Antibody variants against sporulation initiation phosphotransferase F

The target is sporulation initiation phosphotransferase F, a bacterial protein. The site is an exposed helix and its neighbouring loops, with a hydrophobic centre and charged edges. None of the antibodies here has been made or assayed, so all structures and effects on binding are predictions.

Target sequence: MARILLVDDEPSVRLFYSAVLADEGYDVVEAPSGAEALRLLDAEPPDLIVLDIRLRSQSGLELLQHIASHPARVPVIILTAYASFQDDYTTWLAESYVLKSSDPTEFLAEVHRVLDRRMGRSANLPLRPRNTVSDALFPPSS

Starting antibody Fv: VH: QVQLVQSGAEVKKPGASVKVSCKAFGYISPYTTIHWVRQAPGQGLEWVGWILFGYRTARYAQKFQGRVTMTRDTSISTAYMELSRLRSDDTAVYYCARMEAFEGGKLDSWGQGTMVTVSS VL: DIQMTQSPSSVSASVGDRVTIACQASQYVDIKLNWYQQRPGKAPQLLIYKADELASGVPSRFSGSGSGTDFTLTINSLQPEDFATYYCQQSGSDPYTFGGGTKLEIK

In silico complex, binder last:
């Protein structure tokens, strides 16, 4: 069972995505801050980090740089409300850049893809993060 | 444009349980959370917990952990809060309120409140 | 838990006055601060969210400001219908704690 660290400073967003991931069978650990995320990474590295770039107490881009240099080499999916950071070269350290949406289909597809690659070893890793803004799925009426 | 309508007043004895309902009229998305907030007579507002309407996930303030259960039934757009092992200091008006996950954490629609009186 | 301290606990003012209510968080909450109005016998109603955004239908005499830990609600040109209790609430971390309230009374 893959273990996912979800980093987002908004509790209702964490609740939604944690529930979505748990429904898919993932083990979810939540961090409300970059400091807590780093503590959890050091204590027991997850299989994937889902990271909001916009964190109230720390730049998510700085956190992403720290995670990328960490010996555990945990892949990162950026999950954020902000498209404006996609052109920042730092975001290329992540496997994917996904916009938050009430329809989690695109997010889950990227989670499955990244975890399949890690579990199946690292051959043919992409050299740059996937940008999913133009490919975002809009939810069916719920 | 969501209206929340709560069940009627309850009078309970210490040690009993109460279950309050909150029916939503209008659209409720899967990422909507329903919050429960109580207010003892003459006192301020106290957050009890929340439930994610689409996925059954609930979280409670530590004070209520072990005594409160929040549930929902999406087929009738209704959320529930059950509080067990009631004591006199649980006497309060209990409100439900709606929050959308991606809209800044605001409680933008409130039910009318349900008075729960715990007395012997 | 983040503690929310409101001051004053009550204030008396006349119609037409400007009233300012303060709210302080025990920890940083950025702009995740909401204000609610509760008239006697009624449910709270949202006034302001994200520290300074007016909720739909709220008169422009209400305004909010602040970020981090210190926030204010201002009512310009107080009206008779503004007699109520006002609560701040942080929405940065559950439990979503409320301030103790400020009761606004008309002189």
């Amino acid at each position: 069972m893959a273990r996912i660290l979800l980093v987002d400073d908004e509790p209702s967003v964490r609740l939604f995505y944690s529930a979505v991931l748990a429904d898919e069978g993932y083990d979810v650990v939540e961090a409300p801050s970059g400091a807590e995320a780093l503590r959890l990474l050091d204590a027991e590295p997850p299989d994937l980090i889902v990271l909001d770039i916009r964190l109230r107490s720390q730049s998510g881009l700085e956190l992403l740089q720290h995670i990328a240099s960490h010996p555990a080499r945990v892949p990162v999916i950026i999950l954020t409300a902000y498209a404006s950071f996609q052109d920042d070269y730092t975001t290329w350290l992540a496997e994917s850049y996904v916009l938050k949406s009430s329809d989690p289909t695109e997010f889950l597809a990227e989670v499955h893809r990244v975890l399949d690659r890690r579990m199946g070893r690292s051959a043919n890793l992409p050299l740059r993060p996937r940008n999913t803004v133009s490919d975002a799925l809009f939810p069916p009426s719920s | 444009q969501v209206q929340l309508v709560q069940s009627g007043a309850e009078v309970k004895k210490p040690g009993a349980s109460v279950k309050v309902s909150c029916k939503a009229f209008g659209y409720i998305s899967p990422y909507t959370t329903i919050h429960w907030v109580r207010q003892a007579p003459g006192q301020g507002l106290e957050w009890v917990g929340w439930i994610l309407f689409g996925y059954r996930t609930a979280r409670y303030a530590q004070k209520f952990q072990g005594r409160v259960t929040m549930t929902r039934d999406t087929s009738i757009s209704t959320a529930y809060m059950e509080l067990s092992r009631l004591r006199s200091d649980d006497t309060a008006v209990y409100y439900c309120a709606r929050m959308e996950a991606f809209e800044g954490g605001k409680l933008d629609s409130w039910g009318q409140g349900t008075m729960v009186t715990v007395s012997s | 838990d983040i503690q929310m301290t409101q001051s004053p606990s009550s204030v008396s003012a006349s119609v037409g006055d400007r009233v300012t209510i303060a709210c302080q968080a025990s920890q940083y909450v950025d702009i995740k601060l909401n204000w609610y109005q509760q008239r006697p016998g009624k449910a709270p109603q949202l006034l302001i969210y994200k520290a300074d955004e007016l909720a739909s239908g709220v008169p422009s005499r209400f305004s909010g400001s602040g970020s981090g830990t210190d926030f204010t609600l201002t009512i310009n040109s107080l009206q008779p219908e503004d007699f109520a209790t006002y609560y701040c609430q942080q929405s940065g971390s559950d439990p979503y704690t409320f301030g103790g309230g400020t009761k606004l009374e008309i002189k």

Numbering is sequential along each chain. In the starting model, heavy Trp50, Leu52, Tyr55 and Phe102 cover the target helix from Pro11 to Asp23, and heavy Arg59 pairs with target Glu30. The light chain meets target Asp9, Pro11 and Arg56. Each candidate is built from and compared with the parent sequence, meaning the best design so far.

What happens when heavy Leu52→His is combined with heavy Gly104→Arg?

Result: The candidate scores below the parent sequence. In the parent, heavy Leu52 in CDR-H2 lies against target Leu15 and Phe16, while heavy Gly104 in CDR-H3 grazes target Glu10. Polar histidine may suit that hydrophobic patch poorly, but the candidate cannot be placed reliably, and either change could be responsible.

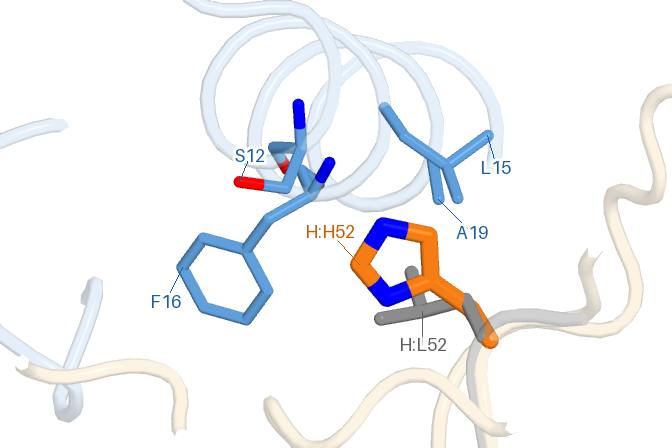
Heavy Leu52→His on the parent's pose, with the old side chain gray, the new one orange, and target Ser12, Leu15, Phe16 and Ala19 blue. Dashes in these pictures mark polar contacts in a single prediction; some don't hold up in repeat predictions, and the text doesn't count them.

How does heavy Leu52→Phe fare alone?

Result: By the model, it is less likely to bind, and its placement is uncertain. Phenylalanine is hydrophobic like leucine, so the difficulty is probably shape: a rigid ring may not fit where leucine meets target Leu15 and Phe16.

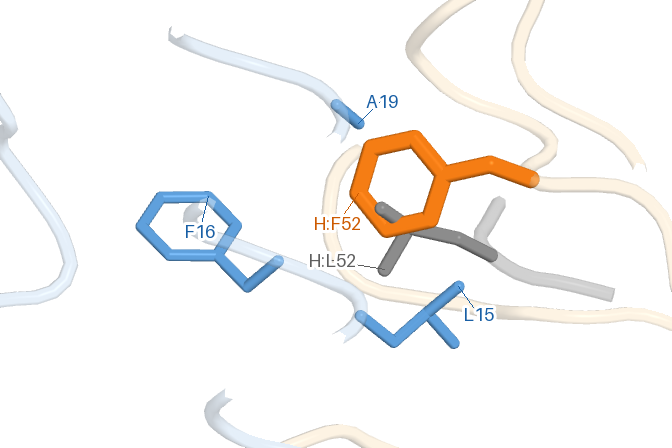
Heavy Leu52→Phe beside target Leu15, Phe16 and Ala19.

What follows from heavy Gly105→Ala with light Lys32→Tyr?

Result: The modelled interface improves greatly, and this candidate becomes the parent sequence. Light Lys32 in CDR-L1 forms a salt bridge with target Asp9 but sits near the like charge of target Arg56. Tyrosine instead hydrogen-bonds to target Glu10 and the Asp9 backbone, and rests on Pro11. Heavy Ala105 reaches target Pro11 and Ser12, where glycine has no lasting contact.

The pose also shifts. Heavy Trp50 leaves target Pro11 and Ser12 for Ala19, heavy Leu52 leaves target Leu15, heavy Tyr55 reaches target Pro104, and heavy Thr57 hydrogen-bonds to the target Ala19 backbone. Less repulsion and new packing plausibly both help, though neither change is isolated.

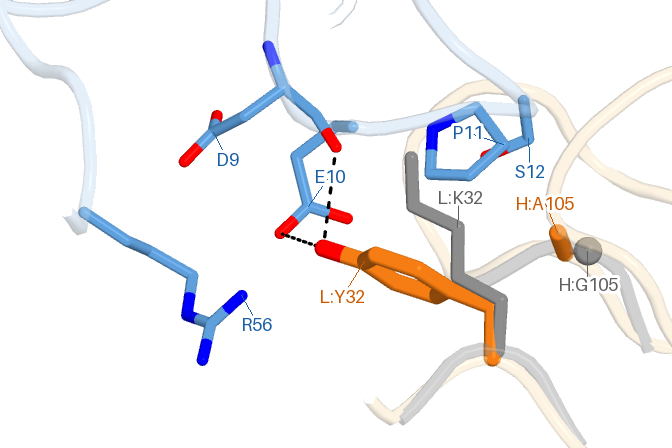
Light Lys32→Tyr and heavy Gly105→Ala near target Asp9, Glu10, Pro11, Ser12 and Arg56, with the old binder laid onto the new pose.

Where does a candidate with heavy Tyr31→Ile and heavy Gly104→Phe stand?

Result: It scores about level with the parent, which is kept. Isoleucine in CDR-H1 preserves tyrosine's contacts with target Phe16 and Ser102, and phenylalanine only brushes target Glu10 and Ser12. Target Glu10 loses its bonds to light Tyr32 and Lys50, and heavy Tyr55 leaves target Phe16, with no evident net cost.

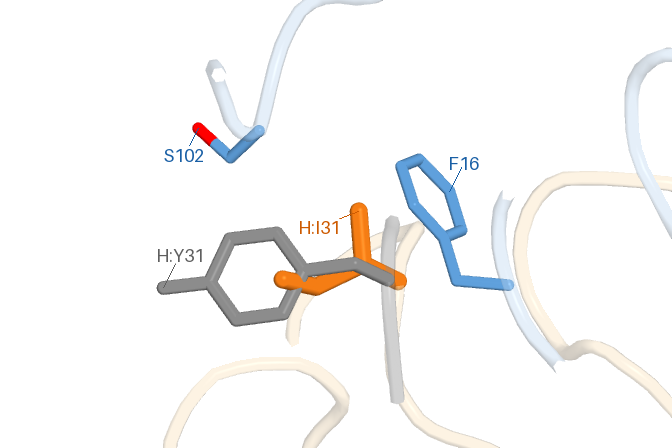
Heavy Tyr31→Ile beside target Phe16 and Ser102.

What is the effect of light Ile31→Trp with light Tyr32→Ile?

Result: The candidate scores far below the parent, and the model finds no dependable pose. In the parent, light Ile31 leans on target Arg56, and light Tyr32 engages target Asp9, Glu10 and Pro11. An isoleucine side chain cannot supply tyrosine's hydrogen bonds, and tryptophan may crowd the target arginine. Either could explain the drop.

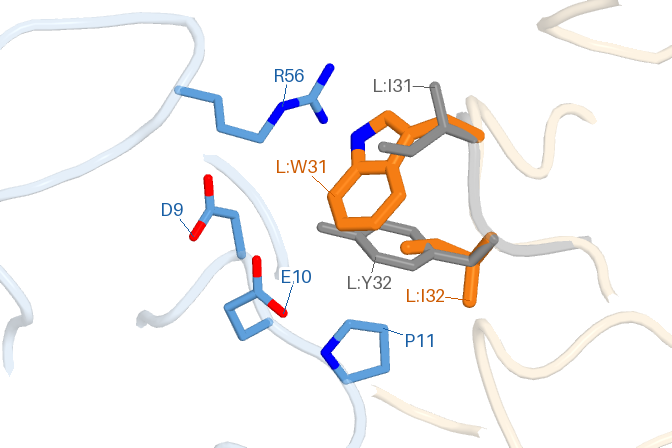
Light Ile31→Trp and Tyr32→Ile on the parent's pose, with target Asp9, Glu10, Pro11 and Arg56.

How does the interface respond to heavy Arg59→Lys with light Asp30→Thr?

Result: The modelled interface deteriorates. Heavy Arg59 hydrogen-bonds to target Ser18 and forms a salt bridge with target Glu30, while light Asp30 pairs with target Arg56. Neither replacement holds a contact. Lysine keeps the charge but may lack arginine's reach, and threonine is neutral. The light Tyr32 and Lys50 bonds to target Glu10 also go, as does heavy Tyr55's contact with target Phe16. The cost cannot be divided between the two changes.

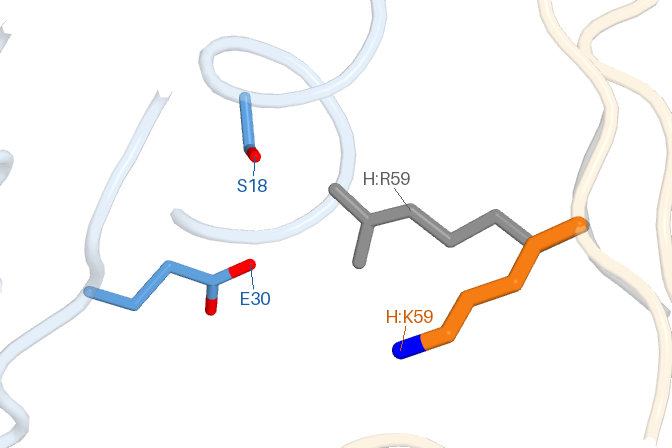
Heavy Arg59→Lys beside target Ser18 and Glu30.

What does heavy Arg56→Lys do?

Result: Predicted binding is essentially unchanged, and the parent stays. The arginine's salt bridge with target Asp23 dwindles to a glancing contact, while light Tyr32 gains packing against target Asp9. This bridge seems to contribute little, as is common for charge pairs exposed to water.

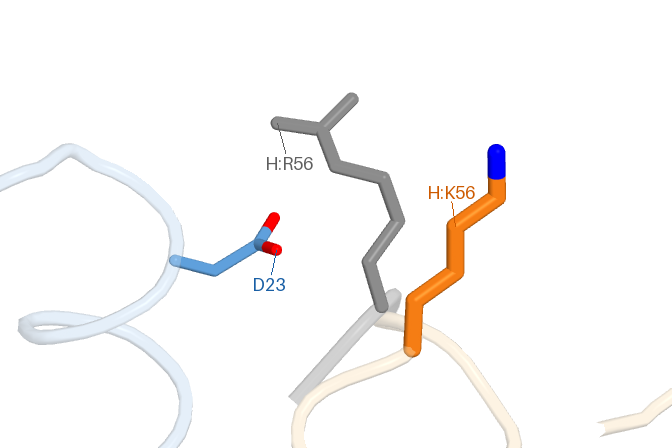
Heavy Arg56→Lys beside target Asp23.

How does heavy Tyr31→Asn compare?

Result: It scores above the parent and is carried forward. Asparagine touches target Phe16 and Ser102 just as tyrosine does, while heavy Tyr55 trades target Phe16 for Asp23. A ring appears unnecessary at heavy position 31, but the contacts do not explain the gain.

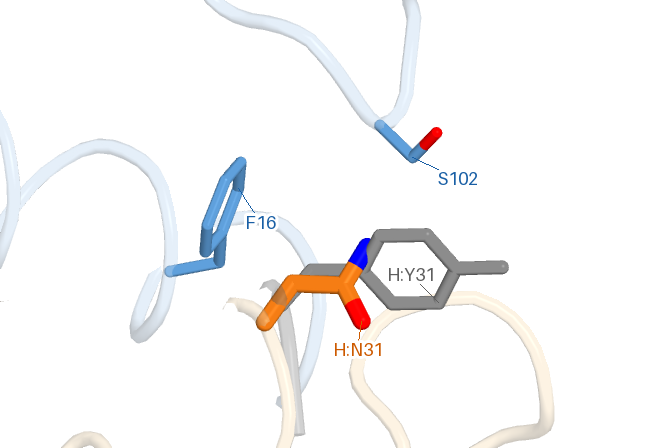
Heavy Tyr31→Asn beside target Phe16 and Ser102.

What comes of heavy Ala101→Val with light Gly92→Leu?

Result: The model rates binding about equally likely, and neither change is kept. Valine retains alanine's backbone hydrogen bond to target Ser12 and its contact with Phe16, and adds packing against Ser12. Light position 92 in CDR-L3 keeps its backbone bond to target Arg14, and heavy Tyr55 returns to target Phe16. Bonds made through the backbone may explain the tolerance for larger side chains.

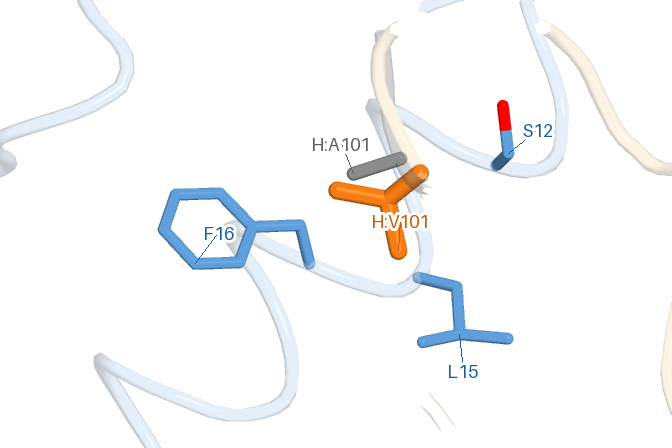
Heavy Ala101→Val beside target Ser12, Leu15 and Phe16.

What about heavy Tyr55→Leu with light Gly92→Thr?

Result: The modelled interface holds steady, and the parent remains. Leucine covers target Val20 and Asp23 as tyrosine does, suggesting that an aliphatic side chain can serve here. Threonine, like glycine, bonds to target Arg14 through its own backbone.

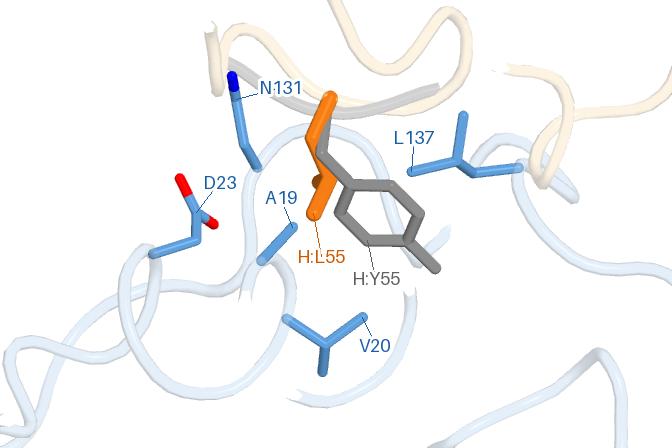
Heavy Tyr55→Leu near target Ala19, Val20 and Asp23, with the old binder laid onto the new pose.

What is the outcome of heavy Gly104→Leu?

Result: This candidate is far less likely to bind, by the model. Glycine skims target Ser12, and leucine only skims Ser12 and Glu10. Heavy Glu103 gains a backbone bond to target Ser12, while light Lys50 loses its salt bridge with target Glu10. The earlier candidate with phenylalanine here loses that bridge too yet scores level, so neither the contacts nor bulk alone explains the fall.

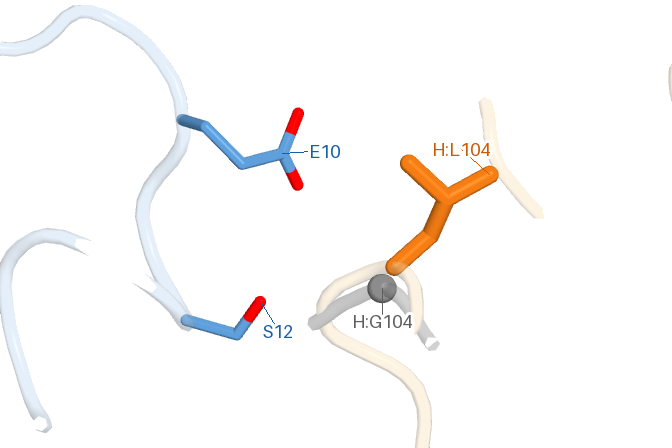
Heavy Gly104→Leu beside target Glu10 and Ser12.

How does heavy Gly104→Asn fare?

Result: It scores on a par with the parent, so glycine stays. Both residues make only faint contact with target Ser12. Light Tyr32 and Lys50 lose their bonds to target Glu10, which again suggests that those bonds are dispensable.

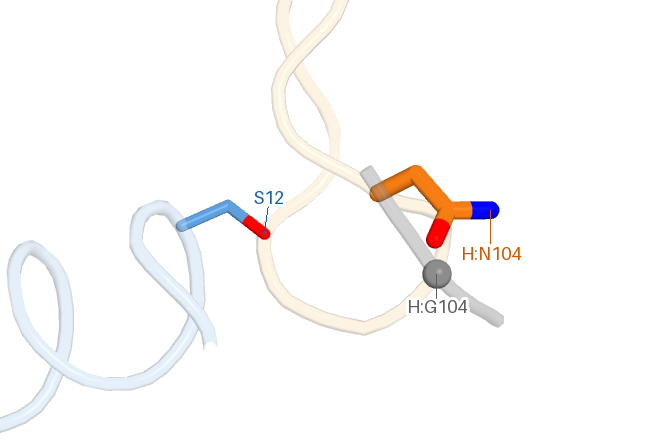
Heavy Gly104→Asn beside target Ser12.

What happens with heavy Thr33→Ile and heavy Leu52→Val together?

Result: The modelled interface improves, and both changes enter the parent sequence. Heavy position 33 still meets target Leu15, heavy position 52 still meets target Phe16 and Ala19, and heavy Tyr55 regains target Phe16. Isoleucine removes a hydroxyl beside a hydrophobic residue, and the smaller valine may let the loop settle closer. Their separate contributions are unknown.

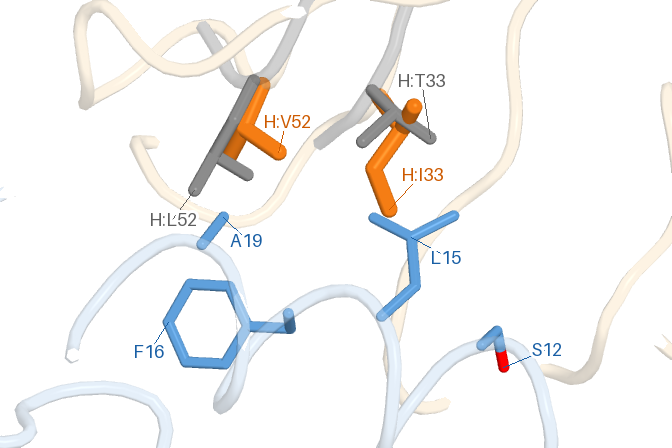
Heavy Thr33→Ile and Leu52→Val near target Ser12, Leu15, Phe16 and Ala19, with the old binder laid onto the new pose.

What is the effect of heavy Ala101→Ser?

Result: The candidate scores below the parent, and alanine is retained. Serine keeps the backbone bond to target Ser12 and the contact with Phe16, and adds packing against Ser12. The valine candidate does the same without a net penalty, so the likely cost is a hydroxyl placed against a hydrophobic ring.

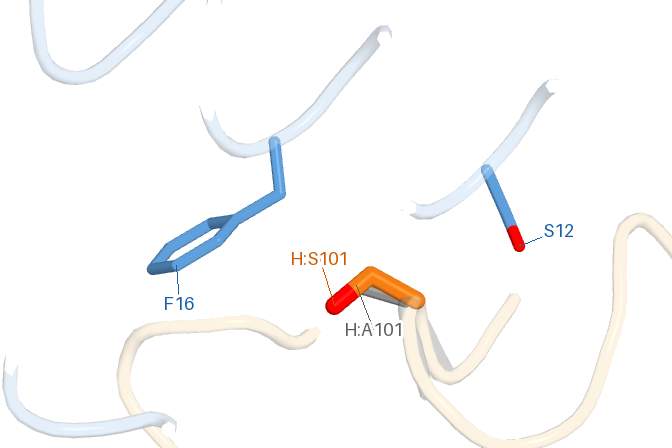
Heavy Ala101→Ser beside target Ser12 and Phe16.

The best design of the series carries heavy Tyr31→Asn, Thr33→Ile, Leu52→Val and Gly105→Ala, along with light Lys32→Tyr. It scores far above the start, and its interface is predicted with confidence.

Final sequence: VH: QVQLVQSGAEVKKPGASVKVSCKAFGYISPNTIIHWVRQAPGQGLEWVGWIVFGYRTARYAQKFQGRVTMTRDTSISTAYMELSRLRSDDTAVYYCARMEAFEGAKLDSWGQGTMVTVSS VL: DIQMTQSPSSVSASVGDRVTIACQASQYVDIYLNWYQQRPGKAPQLLIYKADELASGVPSRFSGSGSGTDFTLTINSLQPEDFATYYCQQSGSDPYTFGGGTKLEIK

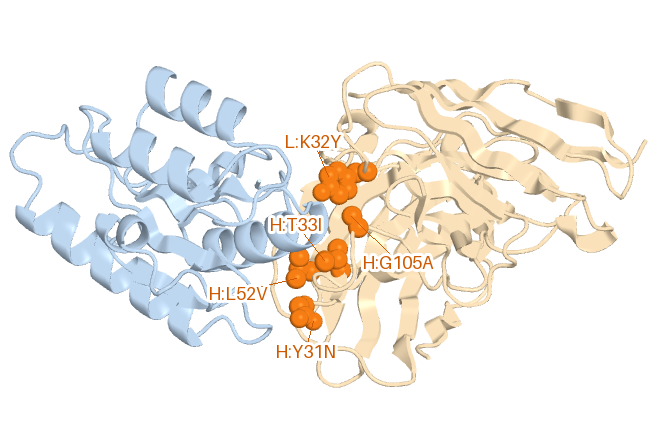
The final complex, with the target pale blue, the binder pale orange, and side chains that differ from the start as orange spheres.

The predictions favor a largely nonpolar surface over target Leu15, Phe16 and Ala19, supplied by heavy Ile33, Trp50, Val52 and Ala101. Heavy Phe102, never varied, spans target Val13, Phe16, Tyr17, Ser101 and Ser102. Asparagine is preferred at heavy position 31, and tyrosine or leucine serves at heavy position 55. Around target Asp9 to Ser12, the model favors light Tyr32, a neutral ring able to hydrogen-bond, together with small heavy Ala105. At the edges, it favors keeping heavy Arg59 opposite target Glu30 and light Asp30 opposite target Arg56.

The single changes predicted to harm binding are phenylalanine at heavy position 52, serine at heavy 101 and especially leucine at heavy 104. On the evidence of pairs only, the predictions also argue against heavy His52 with Arg104, heavy Lys59 with light Thr30, and most strongly light Trp31 with Ile32.